Edits to a nanobody against a CBS domain-containing protein

The target, a CBS domain-containing protein from Gammaproteobacteria: MESPKVYVRDYMHPATYSFKLDTSVEEVVKTLTKSHIVGAPVLDTDGKLVGFITEQNCIKQMLNNTYYCDSHEVAADIMRENPLSVSPDEDILKLAESMLRKGPKIYPVIENDKVIGIIRRADVLKALSLAKKDMCAVK

The starting nanobody: EVQLVESGGGLVQPGGSLRLSCVGSGRFFSDYSLGWYRQAPGQEPEFLARISPRGKTRYADSVKGRFTISRDLAKSTVYLQMDYLKPEDTAVYYCNAIDVKRNTRAWGQGTQVTVSS

The two are predicted to dock like this:
């Protein structure tokens, strides 16, 4: 007997923060650190996902440039291009398996070529916990 | 909007080399972030390499050490030198330009690279 599907759309959150291709790396870092978010999408003028920036991307950039203070780099220069994404209709269990193998800790949620949300590892864990609770409540 | 045209694809034996070219039209070519992607049938596009307006390069791990991106601003051209080609490098190769100031991207029509004996 298969368990009911648990969908990404039910646990995703709005992408409150996003970057433009020309957002300075300095501003990216300020946004991530001030807002305590682990990453955010980079969008074009049509709202299409063109990249994704994480704290790890920023750390790598800062370590490579620690000896030179003259940085003019922007989001387009450091972003992960062609980032992994998920559909709002994706099964959370399938996403959880991808995260275990080597997937990122945070995914943009894409529908019709637009970012409609984000889903974090913590959100997936919450979803799995609630699904297990429901199954264990059967009497 | 920049127009991009790739050339230099073809059939090559494993272990061989090719150099792809992508000629751009449009003003401010020196301000573009220029890149290469590839797509094999039935697969998602794969990022390969990028050269920033300041000339900094970055590469996907899958091609690092074998592929080299470069540009000639006077000719409005970006290049991809591909060495030690493998059958899994068979794909349509696309060049890409990011107009950072306008927050837009442009793509070429692609050039086929086939690696087989």

The site is largely made of loops and mixes acidic target residues (Asp22, Asp44, Glu73, Asp77, Glu81) with the hydrophobic Leu21 and Val50. The nanobody's CDR2 faces the stretch from His72 to Glu81, its framework meets Glu81 and Asn82, and its CDR3 lies over Leu21, Thr45 and Val50. Numbering is sequential along each chain and follows no antibody scheme. Nothing here is measured: all structures and effects on binding are computed. Each variant is compared with the baseline, the best design up to that point.

The edit R105W replaces a CDR3 arginine that packs against the target's Val50. It is predicted to be strongly deleterious, and the complex cannot be modelled with confidence. Tryptophan might seem a natural partner for valine, but its rigid, uncharged ring may suit this partly acidic surface less than a flexible cation does.

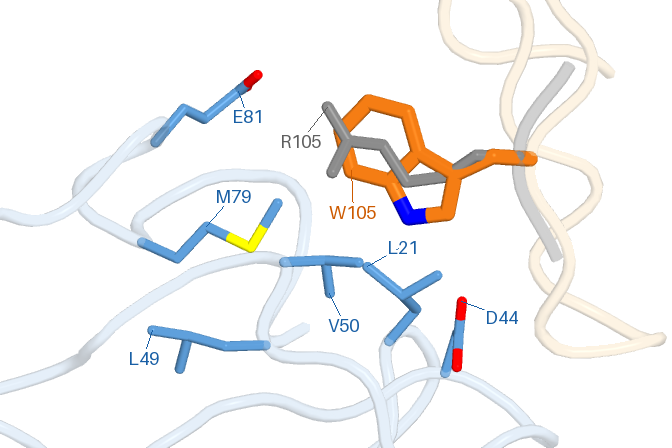
R105W near the target's Leu21, Asp44, Val50 and Glu81, with the old side chain gray, the new one orange and target residues blue. Each close-up shows one of several predicted models, with close polar atoms joined by dashes; the text counts only contacts that most of the models share.

R50K and R54Y alter two CDR2 arginines. Arg50 packs on the target's Glu81 and forms a salt bridge with it, while Arg54 rests against His72. The variant ranks far lower and has no reliable pose. Lysine offers fewer hydrogen-bond donors than arginine, and tyrosine drops the charge, so either edit could be responsible.

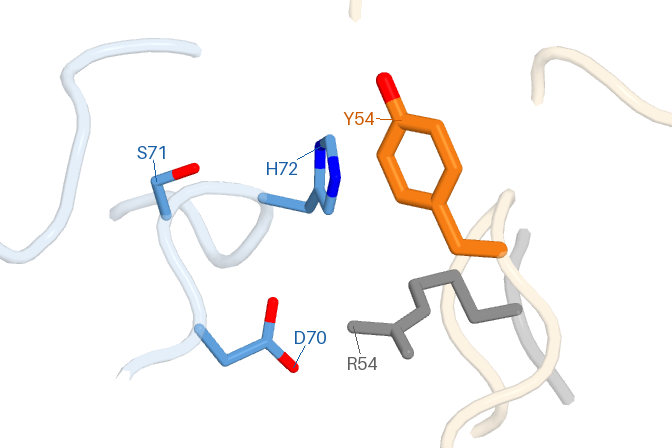
R54Y beside the target's Asp70, Ser71 and His72.

N103G removes a well-connected CDR3 side chain. Asn103 packs on the target's Lys20, Leu21, Asp44 and Thr45, hydrogen-bonds to the backbone of Leu21 and Leu43, and pairs backbone to backbone with Thr45. The variant underperforms badly in silico, with no trustworthy placement. In this background, the rest of the interface apparently cannot make up for the missing side chain.

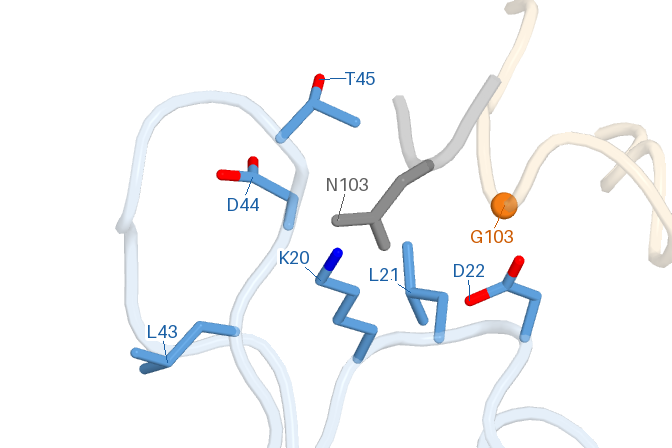
N103G among the target's Lys20, Leu21, Leu43, Asp44 and Thr45.

Another variant combines R50K with V100P, R102N and T104V in CDR3. Arg50 pairs with the target's Glu81, Val100 packs on Asp22, Arg102 grazes Thr45, and Thr104 grazes Leu21 and Thr45. It comes out far behind in the prediction, and its docking is uncertain. Proline may distort the loop or lysine may weaken the salt bridge; the effects cannot be separated.

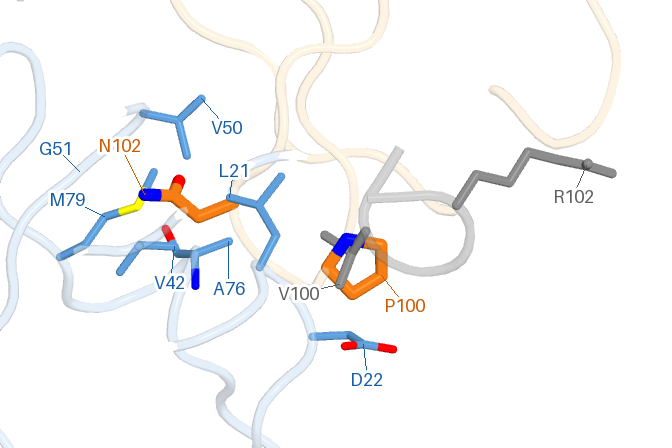
V100P and R102N, overlaid on the earlier design's pose, with the target's Leu21, Asp22 and Val50.

S52N lengthens a CDR2 serine that only brushes the target's Asp77. The edit is predicted to be beneficial and enters the baseline. Asn52 packs on Asp77 and hydrogen-bonds to it, probably because the amide reaches a partner that the short hydroxyl could not. The binder's Arg54 also gains a hydrogen bond to the His72 backbone, and its Tyr37 now packs on Glu81.

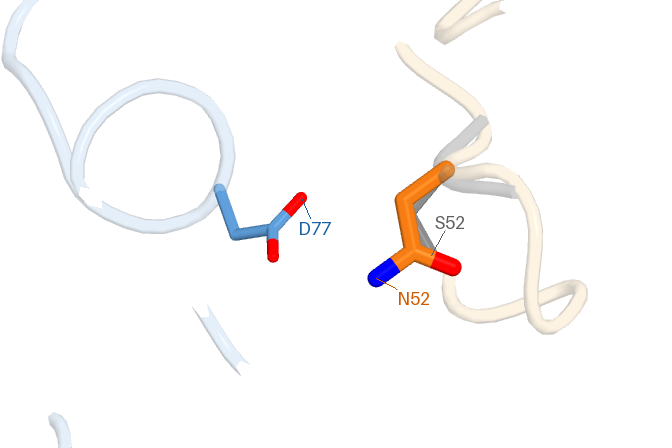
S52N next to the target's Asp77.

R50K, N52A, K56T and R58K together rework CDR2. Arg50 and Arg58 form salt bridges with the target's Glu81, Asn52 bonds to Asp77, and Lys56 pairs with Glu73. Arg58 also hydrogen-bonds to the backbone of Ala76 and Asp77. The combination is expected to reduce affinity sharply, and no dependable complex emerges. Alanine and threonine cannot reproduce the amide's bond or the lysine's charge, which plausibly loosens the hold on this acidic stretch.

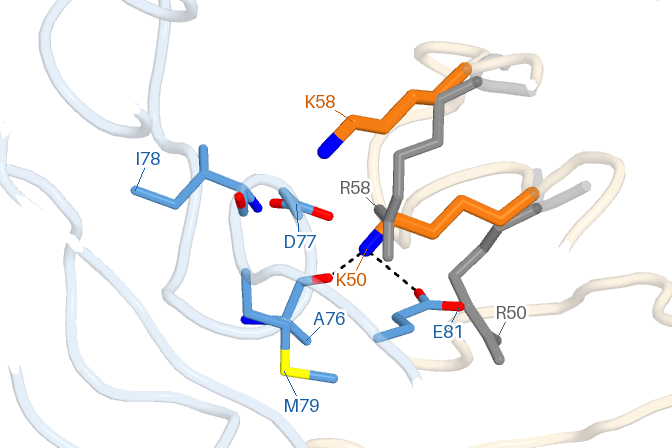
R58K and R50K facing the target's Ala76, Asp77 and Glu81.

R105E reverses the charge of the CDR3 arginine that lies on the target's Val50. The variant ranks much lower, and its binding mode is unresolved. Repulsion from the acidic surroundings is a likely cause. Since tryptophan fares poorly too, the position seems to need a positive charge as well as packing.

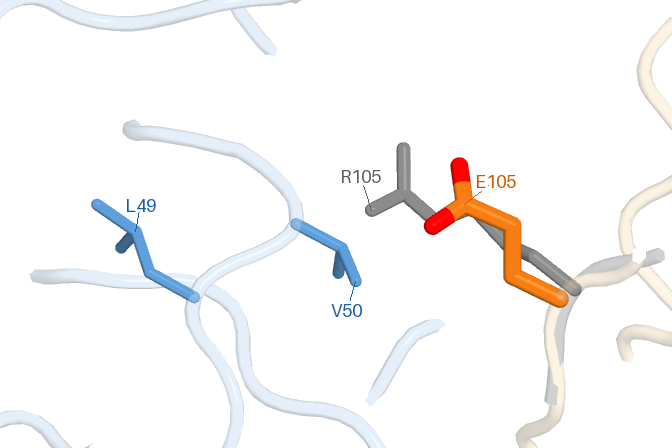
R105E near the target's Leu49 and Val50.

R54N, K56R, R58N and N103S span both contacting loops. In the baseline, Arg54 engages the target's His72 and Asp77, Lys56 pairs with Glu73, Arg58 holds Ala76, Asp77 and Glu81, and Asn103 sits between Leu21 and Thr45. The set is predicted to be highly deleterious, leaving no credible pose. Losing two positive charges opposite acidic residues is a reasonable explanation, though no edit is isolated.

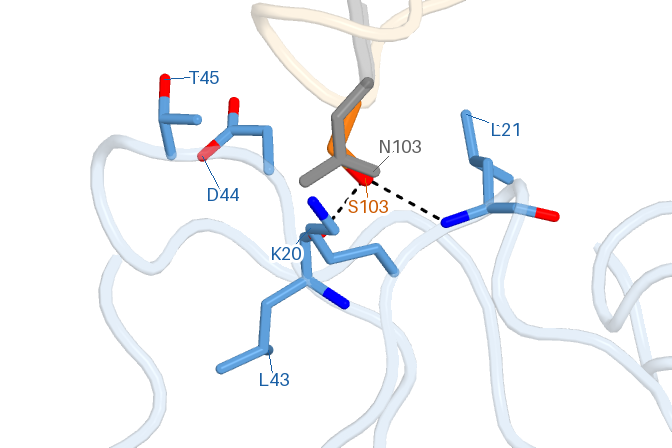
N103S with the target's Lys20, Leu21, Asp44 and Thr45.

R50Y, P53L, R58K and V100A alter both arginines at the target's Glu81, a CDR2 proline with no steady contact, and the valine on Asp22. This variant falls far behind in the prediction and cannot be placed reliably. Tyrosine cannot form the salt bridge made by Arg50, which may matter, although changed loop shape or reduced packing could also contribute.

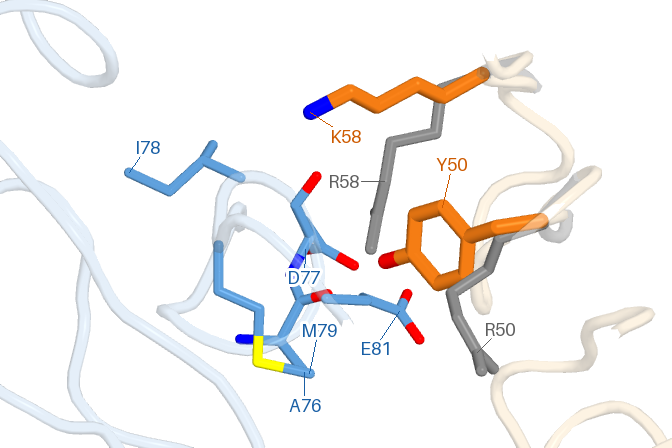
R58K and R50Y, overlaid on the earlier design's pose, with the target's Ala76, Asp77 and Glu81.

I98L, N103L, T104I and R105Y make CDR3 more hydrophobic. Ile98 packs on the target's Leu21, Asn103 bonds to the backbone of Leu21, Leu43 and Thr45, Thr104 makes only glancing contact, and Arg105 covers Val50. The variant underperforms heavily in silico, without a convincing pose. It again removes Arg105, and leucine at 103 may cover backbone groups without satisfying their hydrogen bonds.

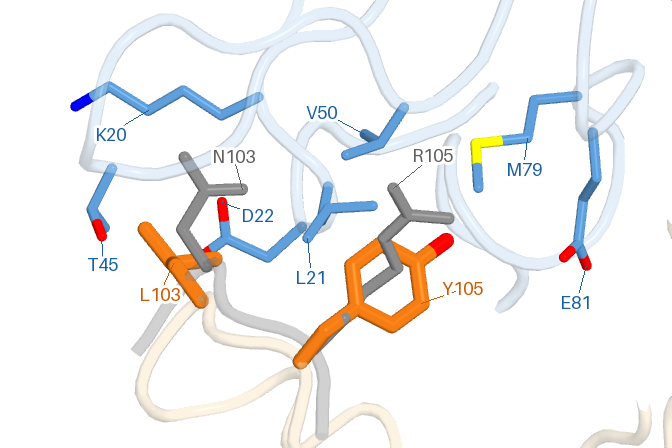
N103L and R105Y near the target's Leu21, Thr45 and Val50.

I98K puts a charge in place of the CDR3 isoleucine that packs on the target's Leu21. It is expected to reduce affinity greatly, and the modelled arrangement is unreliable. The neighbouring Val50, Ala76 and Met79 are also nonpolar, so lysine probably loses water there without finding a partner.

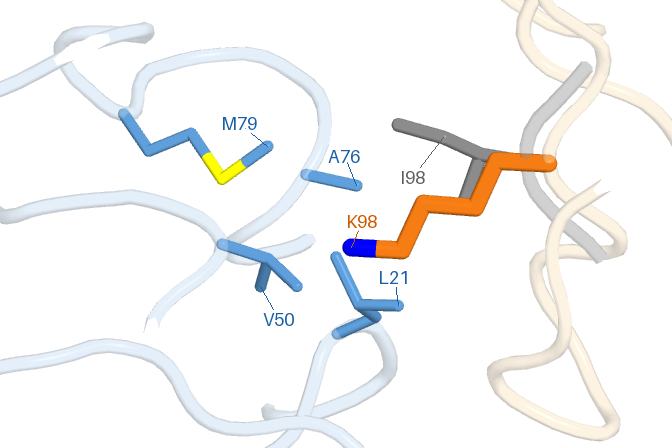
I98K, overlaid on the earlier design's pose, with the target's Leu21, Val50, Ala76 and Met79.

K56R and N103G change the lysine paired with the target's Glu73 and the asparagine between Leu21 and Thr45. The pair outperforms the baseline in silico, and both edits are carried forward. Arg56 keeps the Glu73 salt bridge and adds a hydrogen bond to Asn65, while Gly103 retains only the backbone pairing with Thr45. The binder's Asn52 gains a bond to Glu73, and its Arg105 a salt bridge with Asp44. N103G alone ranked far lower in the starting design, so Asn52, Arg56 or both may compensate for the lost side chain.

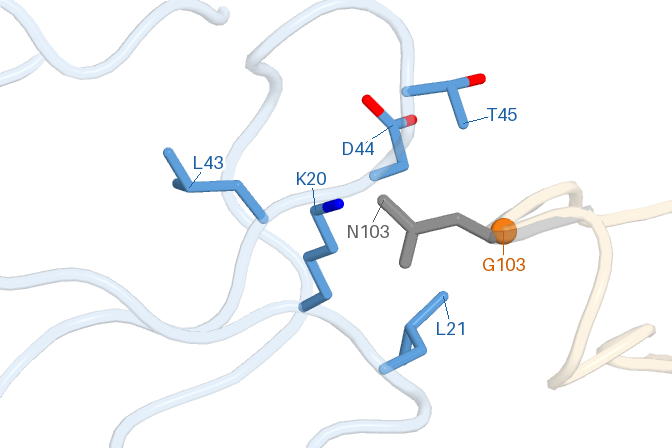
N103G beside the target's Leu21, Leu43, Asp44 and Thr45.

R54N and R58K replace the CDR2 arginine on the target's His72 and the one holding Ala76, Asp77 and Glu81. The variant ranks far lower, with no well-defined complex. R54N removes a charge near Glu73 and Asp77, making it the more drastic change, but this pair alone cannot assign the loss.

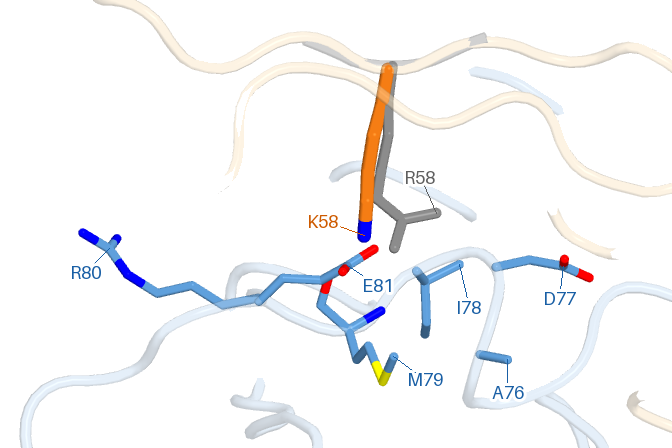
R58K, overlaid on the earlier design's pose, with the target's Ala76, Asp77, Met79 and Glu81.

F28N and Y32L change CDR1 residues with no steady target contact. They come with P53S, at a proline skimming the target's Asp77, and I98L, at the isoleucine on Leu21. The variant comes out ahead in the prediction and becomes the baseline. Leu98 lightly touches Leu21, Val50, Ala76 and Met79, and the other new residues make no lasting contact. The binder's Arg105 gains a hydrogen bond to the Leu49 backbone, while Asn52 loses its bond to Glu73. These contacts do not clearly explain the gain, and no single edit can be credited.

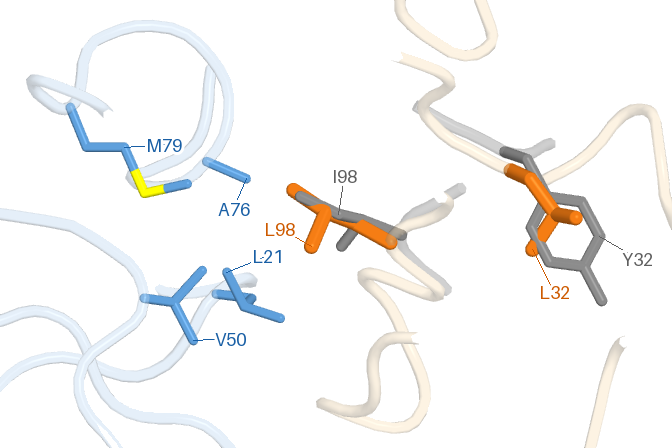
I98L and Y32L, with the target's Leu21, Val50, Ala76 and Met79.

R58K, now alone, replaces the arginine that pairs with the target's Glu81 and bonds to the backbone of Ala76 and Asp77. It is predicted to be neutral and is not kept. Lys58 preserves the salt bridge and bonds to the backbone of Asp77 and Met79, so either cation seems adequate. This suggests that the accompanying edits drove the earlier losses involving R58K, though the baselines differ.

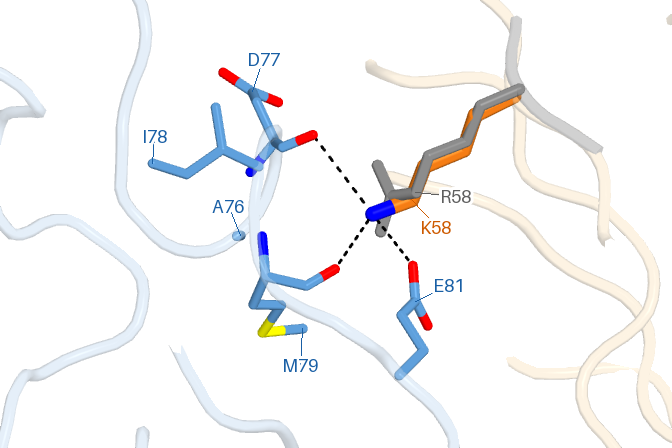
R58K against the target's Ala76, Asp77, Met79 and Glu81.

The best design carries F28N, Y32L, S52N, P53S, K56R, I98L and N103G. It ranks far higher than the start, and its predicted interface is moderately confident.

Its sequence: EVQLVESGGGLVQPGGSLRLSCVGSGRNFSDLSLGWYRQAPGQEPEFLARINSRGRTRYADSVKGRFTISRDLAKSTVYLQMDYLKPEDTAVYYCNALDVKRGTRAWGQGTQVTVSS

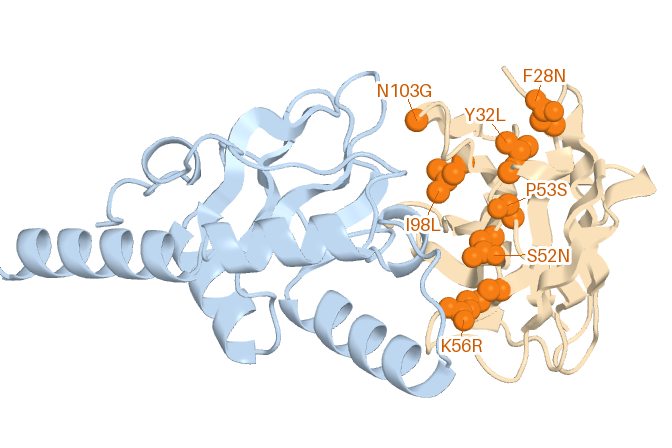
The whole final complex, with the target pale blue, the binder pale orange and the side chains that differ from the start as orange spheres.

The predictions favor a positively charged CDR2 against the target's Glu73, Asp77 and Glu81: arginine at binder positions 50, 54 and 56, and arginine or lysine at 58. Every variant replacing Arg50 or Arg54 ranks far lower, though neither is changed alone. Asparagine is preferred over serine at 52, where it reaches Asp77, and the framework's Tyr37, Pro45 and Phe47 support the contact with Glu81 and Asn82.

In CDR3, the predictions favor an aliphatic residue at 98 near the target's Leu21, and arginine at 105, spanning Asp44, Leu49 and Val50. Position 103 pairs with Thr45 through its backbone, and glycine succeeds there only alongside Asn52 and Arg56. They argue against lysine at 98, aromatic or acidic residues at 105, and stripping positive charge from CDR2.